Substitutions in a minibinder designed against a pseudouridine synthase

The target was an RluA family pseudouridine synthase from Flavobacteriia.

Target sequence: MNSISKADILYEDPYLIAVNKPAGLMVEPDKFGNPSVVRQTELLLEKKPKMKTGLGVVHRLDRPVSGVLVFAKTPMALKSLNEQIRNRSVQKEYMALVSGQLTGSGKWTQSLRRSTDRKRAEICKDAGKDCQSAETRWKVSAHLSDQTLLTIQLKTGRFHQIRMHASANGHPIFGDEIYGGHSWKNTGIALHSSRYSFEHPKTGSLISIESPPPFLLSPADL

Starting binder: SKKSDKQLAELLVVMAKLTLGVALRNRERRKLHPKKSRPARIKKRQIRHYIREVRMLLRKMEKLKKRLEKKPGGEKTARYLARGIREIRKAM

Structure prediction before any mutation:
């Protein structure tokens, strides 16, 4: 099982903490007692959060996705970060390793819904119930033979958005087998929240927190 | 296989450059506000960790390069690795 250690702390002050989520660890606790990012991060704090519920969860990453995850330590920070997410003023950047060749830059804009069994996202073919607009902007960062490394900017964060958009456009993410991605020997999928930028809840200063993709953990296994 | 070695070489160089880039940017961010950065905002320990990872990747690149220099058809990939190693070391 993956775990959070002090080496995974990317940023901390009295109002917020950011960690580097490992692939395979879920963000919030479940009813089965599985380990979670939020609970393990709480164990690293010298002082308990000022909120009765512990650290404030303001955004999530899918279990197999890695990268920057920000928690609020105070009610004021929670309110501020939630407002920024609601207003879409947070800047979210991902990196993804996808199959096939892409050139330049582009965007994927198919509307999405969650499947009936709630286990995956689906492309909406007709305007209908539960369809949500989505936009995934990408640019090529590198070509790796028959693979492409993308930098991705998000304005929307729909369930499995990048994963479904990549697959639907013929470029599934490595390791993302439910969406047609090639197997690989690393934990999780080749999708990483690489930068998360927002206004500091107290000072108003721009905070930019970044983490390099962990695709390097097992390069000999590729 | 030759395709696998080429892909591994490309991945090693790109990921090392990305990791070094984050470390260097975070080091500059710490320099801009040294007296006002007393709460452990961007931790120096994290920067050191990423530099250590870059050095580990450089060692893997060196090993792969030497293996490919002895392999027929491996010369182009070995030169790619050599260039990547030089660029990363110069940036450090």
């Amino acid at each position: 099982m993956n775990s959070i250690s002090k080496a995974d702390i990317l940023y901390e002050d009295p109002y917020l903490i950011a960690v580097n989520k490992p692939a395979g660890l879920m963000v919030e606790p479940d009813k089965f007692g599985n380990p979670s990012v939020v609970r393990q991060t709480e164990l690293l704090l010298e002082k308990k959060p000022k909120m009765k519920t512990g650290l404030g969860v303001v955004h999530r990453l899918d279990r197999p996705v890695s990268g920057v995850l920000v928690f609020a330590k105070t009610p004021m920070a929670l309110k501020s970060l939630n407002e920024q997410i609601r207003n879409r003023s947070v800047q979210k950047e991902y990196m993804a390793l996808v199959s096939g060749q892409l050139t330049g830059s582009g965007k994927w804009t198919q509307s999405l819904r969650r499947s009936t069994d709630r286990k995956r996202a689906e492309i909406c073919k007709d305007a209908g119930k539960d369809c949500q607009s989505a936009e995934t902007r990408w640019k090529v960062s590198a070509h790796l033979s028959d693979q492409t490394l993308l930098t991705i900017q998000l304005k929307t964060g729909r369930f499995h958005q990048i994963r479904m958009h990549a697959s639907a456009n013929g470029h599934p993410i490595f390791g993302d087998e439910i969406y047609g991605g090639h197997s690989w020997k690393n934990t999780g999928i080749a999708l990483h929240s690489s930068r998360y930028s927002f206004e500091h809840p107290k000072t108003g200063s721009l905070i930019s927190i970044e983490s390099p993709p962990p695709f390097l953990l097992s390069p000999a296994d590729l | 296989s030759k395709k696998s070695d080429k892909q591994l070489a490309e991945l090693l160089v790109v990921m090392a450059k990305l990791t070094l880039g984050v470390a260097l940017r975070n080091r500059e961010r710490r320099k801009l506000h040294p007296k006002k950065s007393r709460p452990a905002r961007i931790k120096k320990r994290q920067i050191r960790h990423y530099i250590r990872e870059v050095r580990m990747l450089l060692r893997k690149m060196e090993k792969l390069k030497k293996r490919l220099e002895k392999k027929p058809g491996g010369e182009k990939t070995a030169r790619y690795l050599a260039r990547g190693i030089r660029e990363i070391r110069k940036a450090m």

All structures and changes in binding were computed, and none was checked by experiment.

Variant 1 carried p.Leu18Ile in the binder's first helix, where leucine lay against target Met95 and Pro213. Predicted binding was essentially unchanged, and the starting design remained the running best. Isoleucine reached the same partners, suggesting that this nonpolar patch accepts either branching pattern.

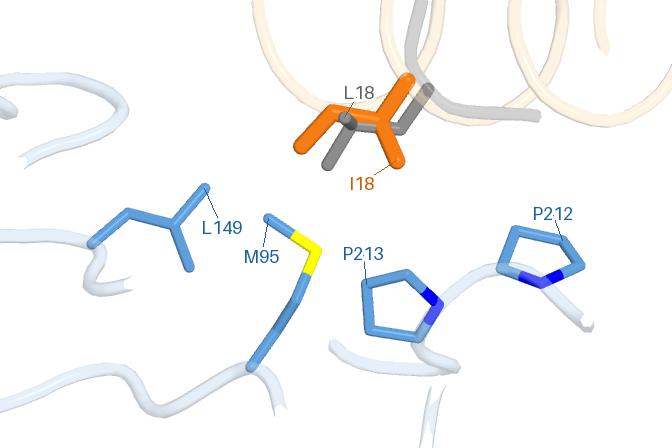
Binder p.Leu18Ile near target Met95, Leu149, Pro212 and Pro213, with the old side chain gray, the new one orange and target residues blue. Here and below, any dashes link polar atoms that lie close in one sampled model; the discussion ignores those that don't recur across predictions.

Variant 2 combined p.Val22Asn/p.Leu57Phe. Val22 had rested on target Glu210, Ser211 and Pro212, and Leu57, in the second helix, on target Leu216. The pair was predicted to weaken binding and was dropped. Asn22 retained only Glu210, Phe57 met target Leu217 and Leu222, and the binder shifted. Lost nonpolar contact with the proline or added bulk at position 57 could have been responsible.

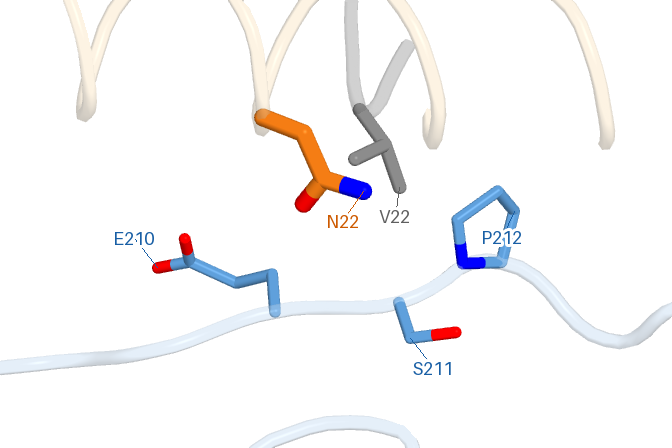
Binder p.Val22Asn beside target Glu210, Ser211 and Pro212.

Variant 3 introduced p.Met15Pro/p.Val22His/p.Asn26Tyr along the first helix. Met15 had contacted target Pro213, Phe215 and Leu216, Val22 had covered target Glu210 to Pro212, and Asn26 had grazed Glu210. The predicted effect was negative. His22 and Tyr26 both hydrogen-bonded to Glu210, but Pro15 lay against target Leu216 and Pro219 in a displaced pose. Proline interrupts helical backbone hydrogen bonding, which may have outweighed those gains.

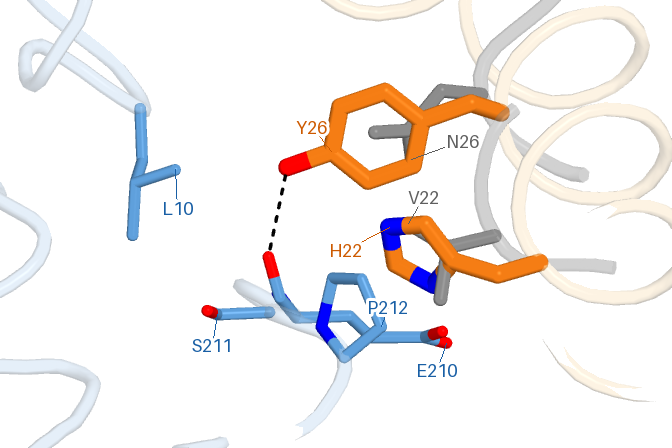
Binder p.Val22His/p.Asn26Tyr with target Leu10, Glu210, Ser211 and Pro212.

Variant 4 carried p.Leu11Met/p.His49Arg. Leu11 had only brushed target Leu144, Phe215 and Leu216, while His49 had no persistent partner. This combination was predicted to strengthen binding and became the running best. Met11 settled against Leu144 and Leu216, Arg49 came lightly against target Ala7, and binder Arg29 and Lys60 gained hydrogen bonds to target Ser208 and the Leu222 backbone, respectively. Flexible methionine may have fitted the leucines more closely, although neither substitution was tested alone.

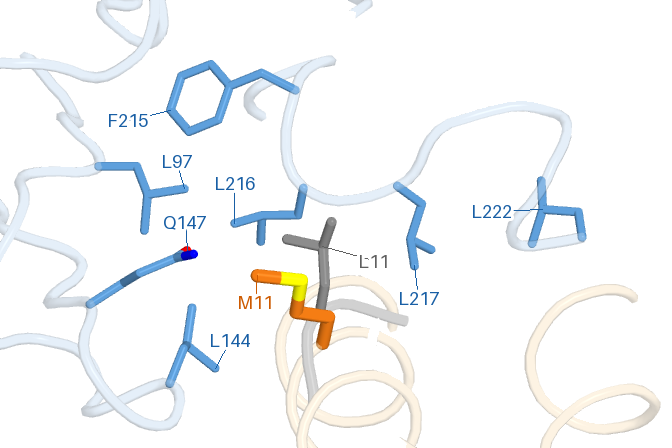
Binder p.Leu11Met among target Leu97, Leu144, Gln147, Phe215, Leu216, Leu217 and Leu222.

In variant 5, p.Met15Gln replaced a side chain that now lay on target Leu216 and Leu217. It was predicted to stabilize the complex and was carried forward. Glutamine kept the Leu217 contact and hydrogen-bonded to the backbone of target Pro213. Its amide probably suited a site where exposed backbone bordered nonpolar side chains.

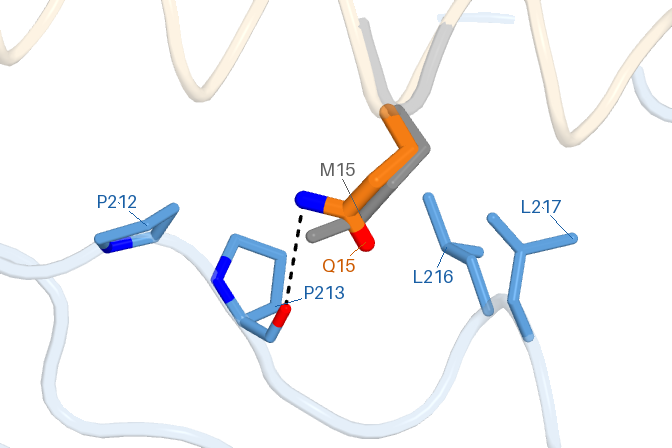
Binder p.Met15Gln near target Pro212, Pro213, Leu216 and Leu217.

Variant 6 comprised p.Ser1Ile/p.Val14Phe/p.Lys60Leu. Ser1 had skimmed target Lys185, Val14 had nestled against target Ala142, Leu144 and Leu216, and Lys60 had hydrogen-bonded to the target Leu222 backbone. The set was predicted to impair binding severely and was discarded. Ile1 had no partner, Leu60 touched Leu222 without the hydrogen bond, and Phe14 traded Ala142 and Leu144 for target Met95 and Leu149. Binder Glu10 also lost its hold on target Leu144 and Ser145, possibly because the ring pushed that part of the helix away.

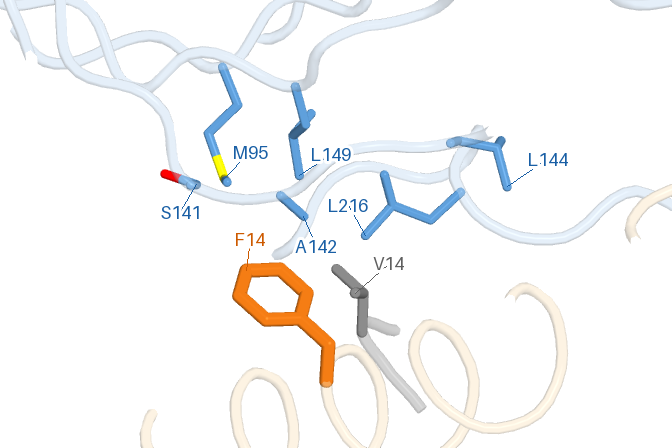
Binder p.Val14Phe with target Met95, Ser141, Ala142, Leu144, Leu149 and Leu216.

Variant 7 carried p.Val14Leu/p.Arg29Asn/p.Ser37Val. Val14 had the same partners as before, Arg29 had touched target Ser208 and formed a salt bridge with target Glu210, and Ser37 had been free. Together they were predicted to destabilize the complex. Leu14 added target Leu149 to its contacts, Asn29 lost the salt bridge, and Val37 grazed target Asp13 and Pro14. Binder Glu10 again disengaged from target Leu144 and Ser145, so crowding at position 14 may have compounded the lost charge pair.

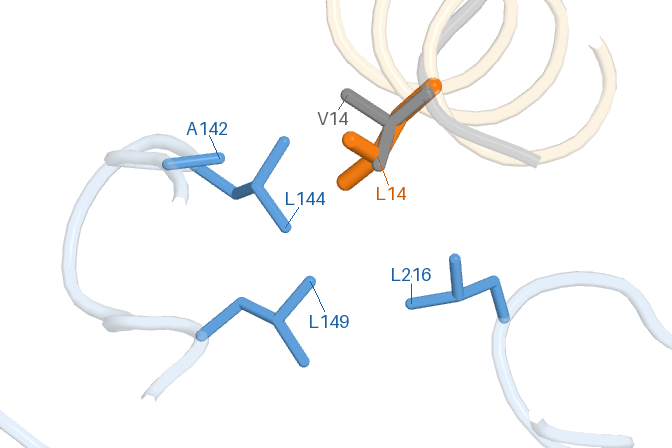
Binder p.Val14Leu against target Ala142, Leu144, Leu149 and Leu216.

Variant 8, p.Arg25Phe, replaced an arginine that paired with target Glu210 but also sat near the like charge of target Arg195. No appreciable change in binding was predicted, and variant 5 remained the running best. Phe25 lay over target Ser208 and Glu210, while binder Arg29 lost contact there. New surface contact and reduced repulsion may have offset the missing salt bridge.

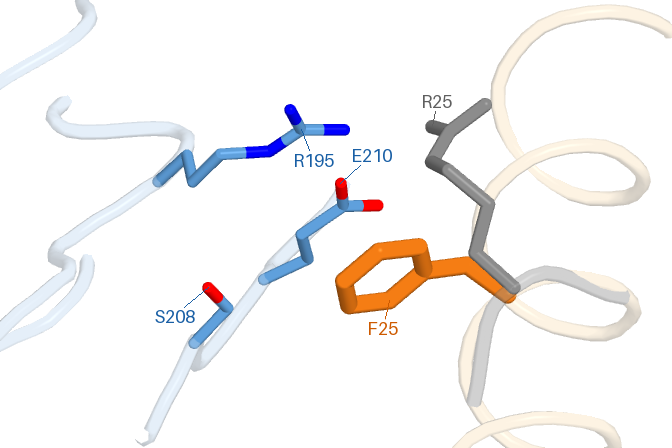
Binder p.Arg25Phe near target Arg195, Ser208 and Glu210.

Variant 9 combined p.Leu8Tyr/p.Met11Trp/p.Lys36Asn. Leu8 had touched target Asp221, Met11 had adjoined target Leu144, Leu216 and Leu217, and Lys36 had no partner. The predicted effect was neutral, so the set was not retained. Trp11 spread across target Leu97, Leu144, Phe215, Leu216 and Leu222, Tyr8 met target Pro219, and Asn36 stayed free. Binder Lys3 lost its salt bridge to Asp221, perhaps cancelling any benefit from the larger nonpolar surface.

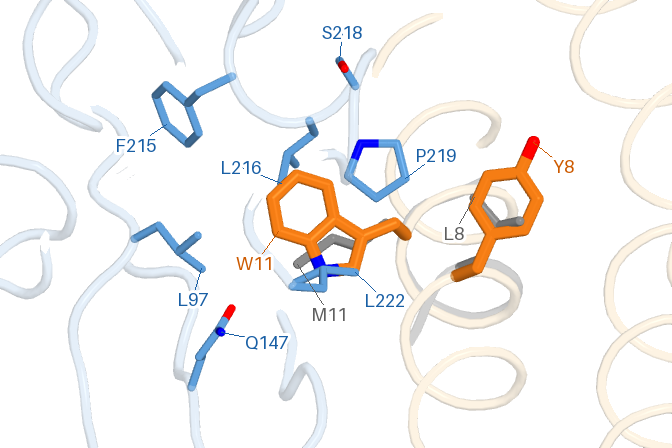
Binder p.Leu8Tyr/p.Met11Trp with target Leu97, Gln147, Phe215, Leu216, Pro219 and Leu222.

In variant 10, p.Arg38Phe altered a second-helix residue that had made only glancing contact with target Glu12. Predicted binding stayed level. The ring reached target Asp13, Tyr15, His200 and Thr203, but this largely polar patch may have offered little reward for burying it.

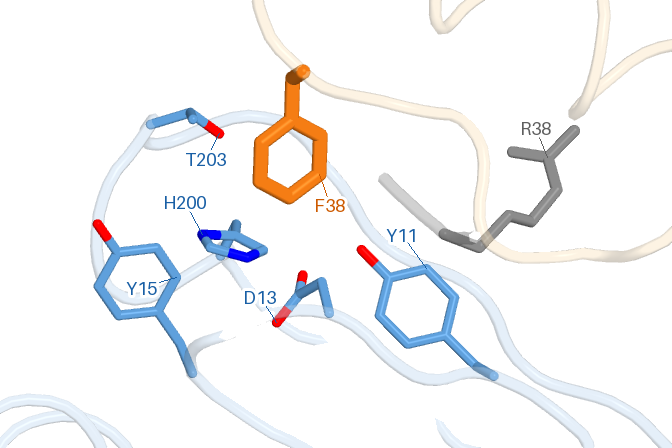
Binder p.Arg38Phe near target Tyr11, Asp13, Tyr15, His200 and Thr203, with the old binder overlaid on the new pose.

Variant 11 placed p.Ser37Ile in the adjoining loop, where serine had not engaged the target. This too was predicted to leave binding much as it was. Isoleucine met target Asp13, His200 and Thr203, again suggesting that nonpolar contact with this patch added little.

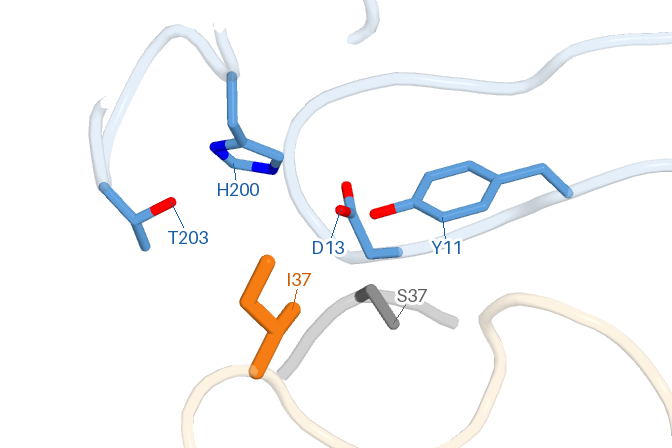
Binder p.Ser37Ile near target Tyr11, Asp13, His200 and Thr203, with the old binder overlaid on the new pose.

Variant 12 carried p.Leu8Val/p.Gln15Gly/p.Leu57Tyr. Leu8 had touched target Asp221, Gln15 had engaged target Leu217 and the Pro213 backbone, and Leu57 had brushed target Leu217 and Leu222. These substitutions were predicted to weaken binding and were rejected. Val8 met target Pro219, and Tyr57 lay on target Leu216 and Leu217, hydrogen-bonding to the latter's backbone. Gly15 lost both of glutamine's interactions, and binder Lys3 lost its salt bridge to Asp221. Glycine's poor helix propensity may have added to these costs.

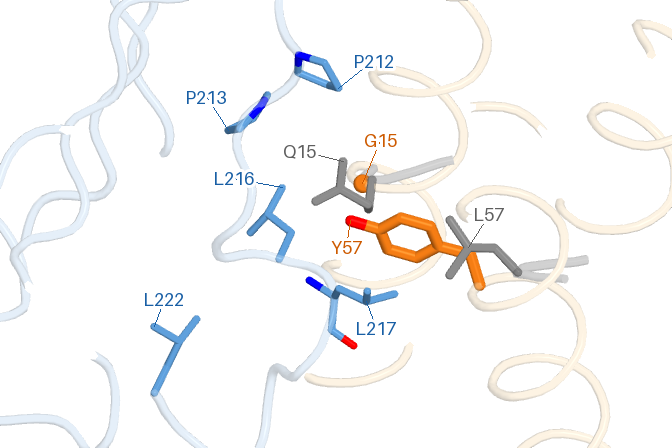
Binder p.Gln15Gly/p.Leu57Tyr with target Pro212, Pro213, Leu216, Leu217 and Leu222.

Variant 13 introduced p.Arg41Glu/p.Lys43Leu/p.Arg45Met in the second helix. Arg41 had no lasting contact in the running best, Lys43 had skimmed target Leu10 and Ser208, and Arg45 had skimmed target Lys6. The trio was predicted to improve binding and became the running best. None of the new side chains engaged the target, though binder Gln46 gained a hydrogen bond to the target Ile9 backbone. Their own contacts did not explain the result, but thinning a dense cluster of positive charge may have steadied the helix.

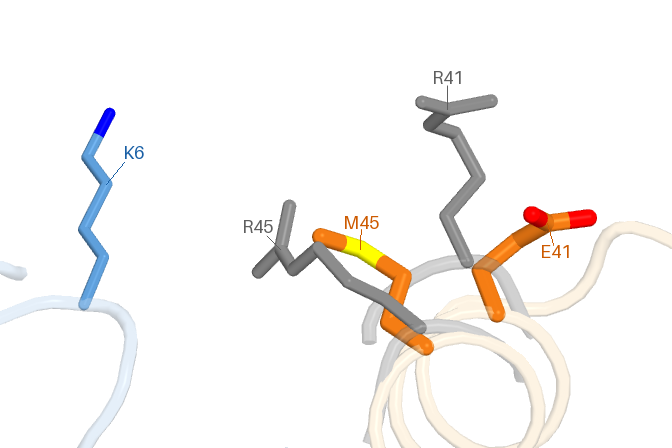
Binder p.Arg41Glu/p.Arg45Met near target Lys6.

Variant 14 comprised p.Met11Thr/p.Leu12Met/p.Arg49Trp. Met11 had contacted target Leu144, Leu216 and Leu217, Leu12 had touched Leu217, and Arg49 now hydrogen-bonded to the target Ala7 backbone. Little difference in binding was predicted, and variant 13 was kept. Thr11 lost Leu144, Met12 retained Leu217, and Trp49 had no stable partner. Binder Glu10 also lost some contacts, while binder Lys3 gained a hydrogen bond to the Leu216 backbone. Neither Met11 nor Arg49 therefore appeared indispensable in this setting.

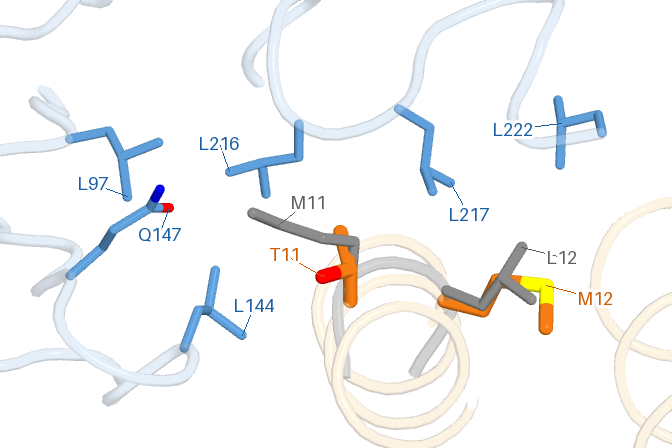
Binder p.Met11Thr/p.Leu12Met with target Leu97, Leu144, Gln147, Leu216, Leu217 and Leu222.

In variant 15, p.Arg38Lys replaced an arginine that by then formed a salt bridge with target Glu12. The predicted effect was negligible. Lysine preserved the bridge, consistent with either cation serving equally well.

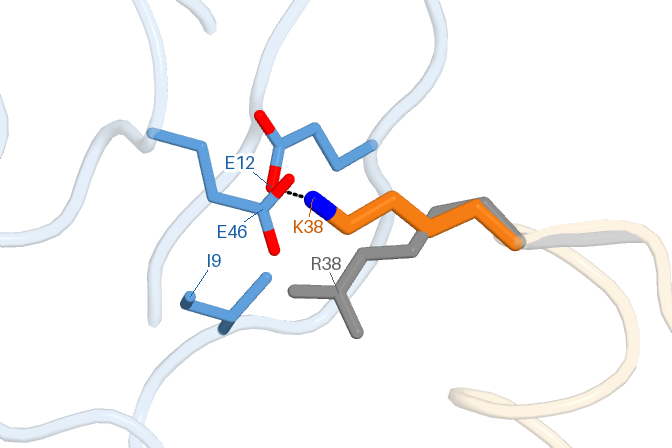
Binder p.Arg38Lys near target Ile9, Glu12 and Glu46.

Variant 16 combined p.Arg38Gln/p.Leu57Val, replacing the same bridging arginine and a leucine in light contact with target Leu217 and Leu222. Binding was predicted to be about equal to that of the running best. Gln38 hydrogen-bonded to target Glu12 and Val57 kept the same faint contacts, while binder Met56 and Lys60 lost interactions with Leu222. A charge at position 38 thus seemed optional.

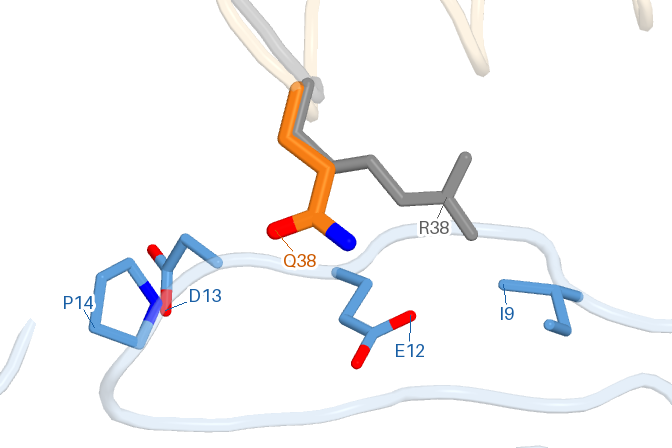
Binder p.Arg38Gln near target Ile9, Glu12, Asp13 and Pro14.

The best design overall was variant 13, carrying p.Leu11Met/p.Met15Gln/p.Arg41Glu/p.Lys43Leu/p.Arg45Met/p.His49Arg. It was predicted to bind far more strongly than the starting design, with a confidently modelled interface.

Final binder: SKKSDKQLAEMLVVQAKLTLGVALRNRERRKLHPKKSRPAEILKMQIRRYIREVRMLLRKMEKLKKRLEKKPGGEKTARYLARGIREIRKAM

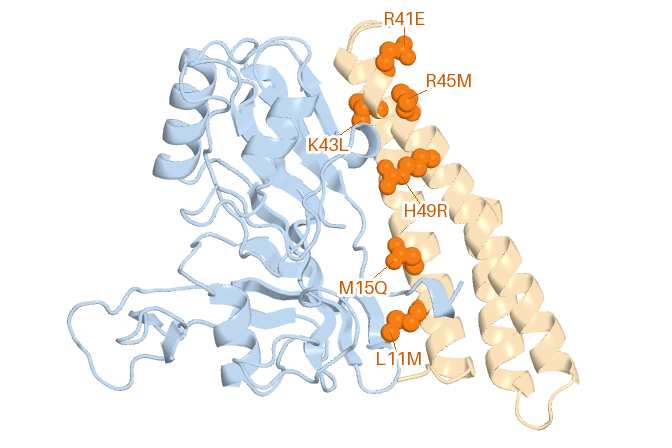
The final complex, with the target pale blue, the binder pale orange and side chains that differ from the start as orange spheres.

The predictions favored a first helix presenting modest nonpolar side chains to the target: valine at binder position 14 against Ala142, Leu144 and Leu216, leucine or isoleucine at 18 against Met95 and Pro213, and valine at 22 against Pro212. Position 11 held methionine against the target's leucines but tolerated other sizes. Glutamine at 15 was the only substitution predicted to help on its own, although its hydrogen bond to target Pro213 was not evident in the final model.

Polar contacts bordered this core. Binder Glu10 engaged target Ser145, binder Arg29 paired with target Glu210, and binder Lys3 and Lys60 held target Asp221 and Leu222, respectively. The second helix bonded to the target's Ala7 and Ile9 backbone and fared better with less positive charge across binder positions 41, 43 and 45. Nonpolar additions at 37 or 38 brought no predicted gain. The predictions disfavored variants with larger residues at 14, proline or glycine at 15, polar residues at 22 or aromatic rings at 57, though each of these was seen only alongside other substitutions.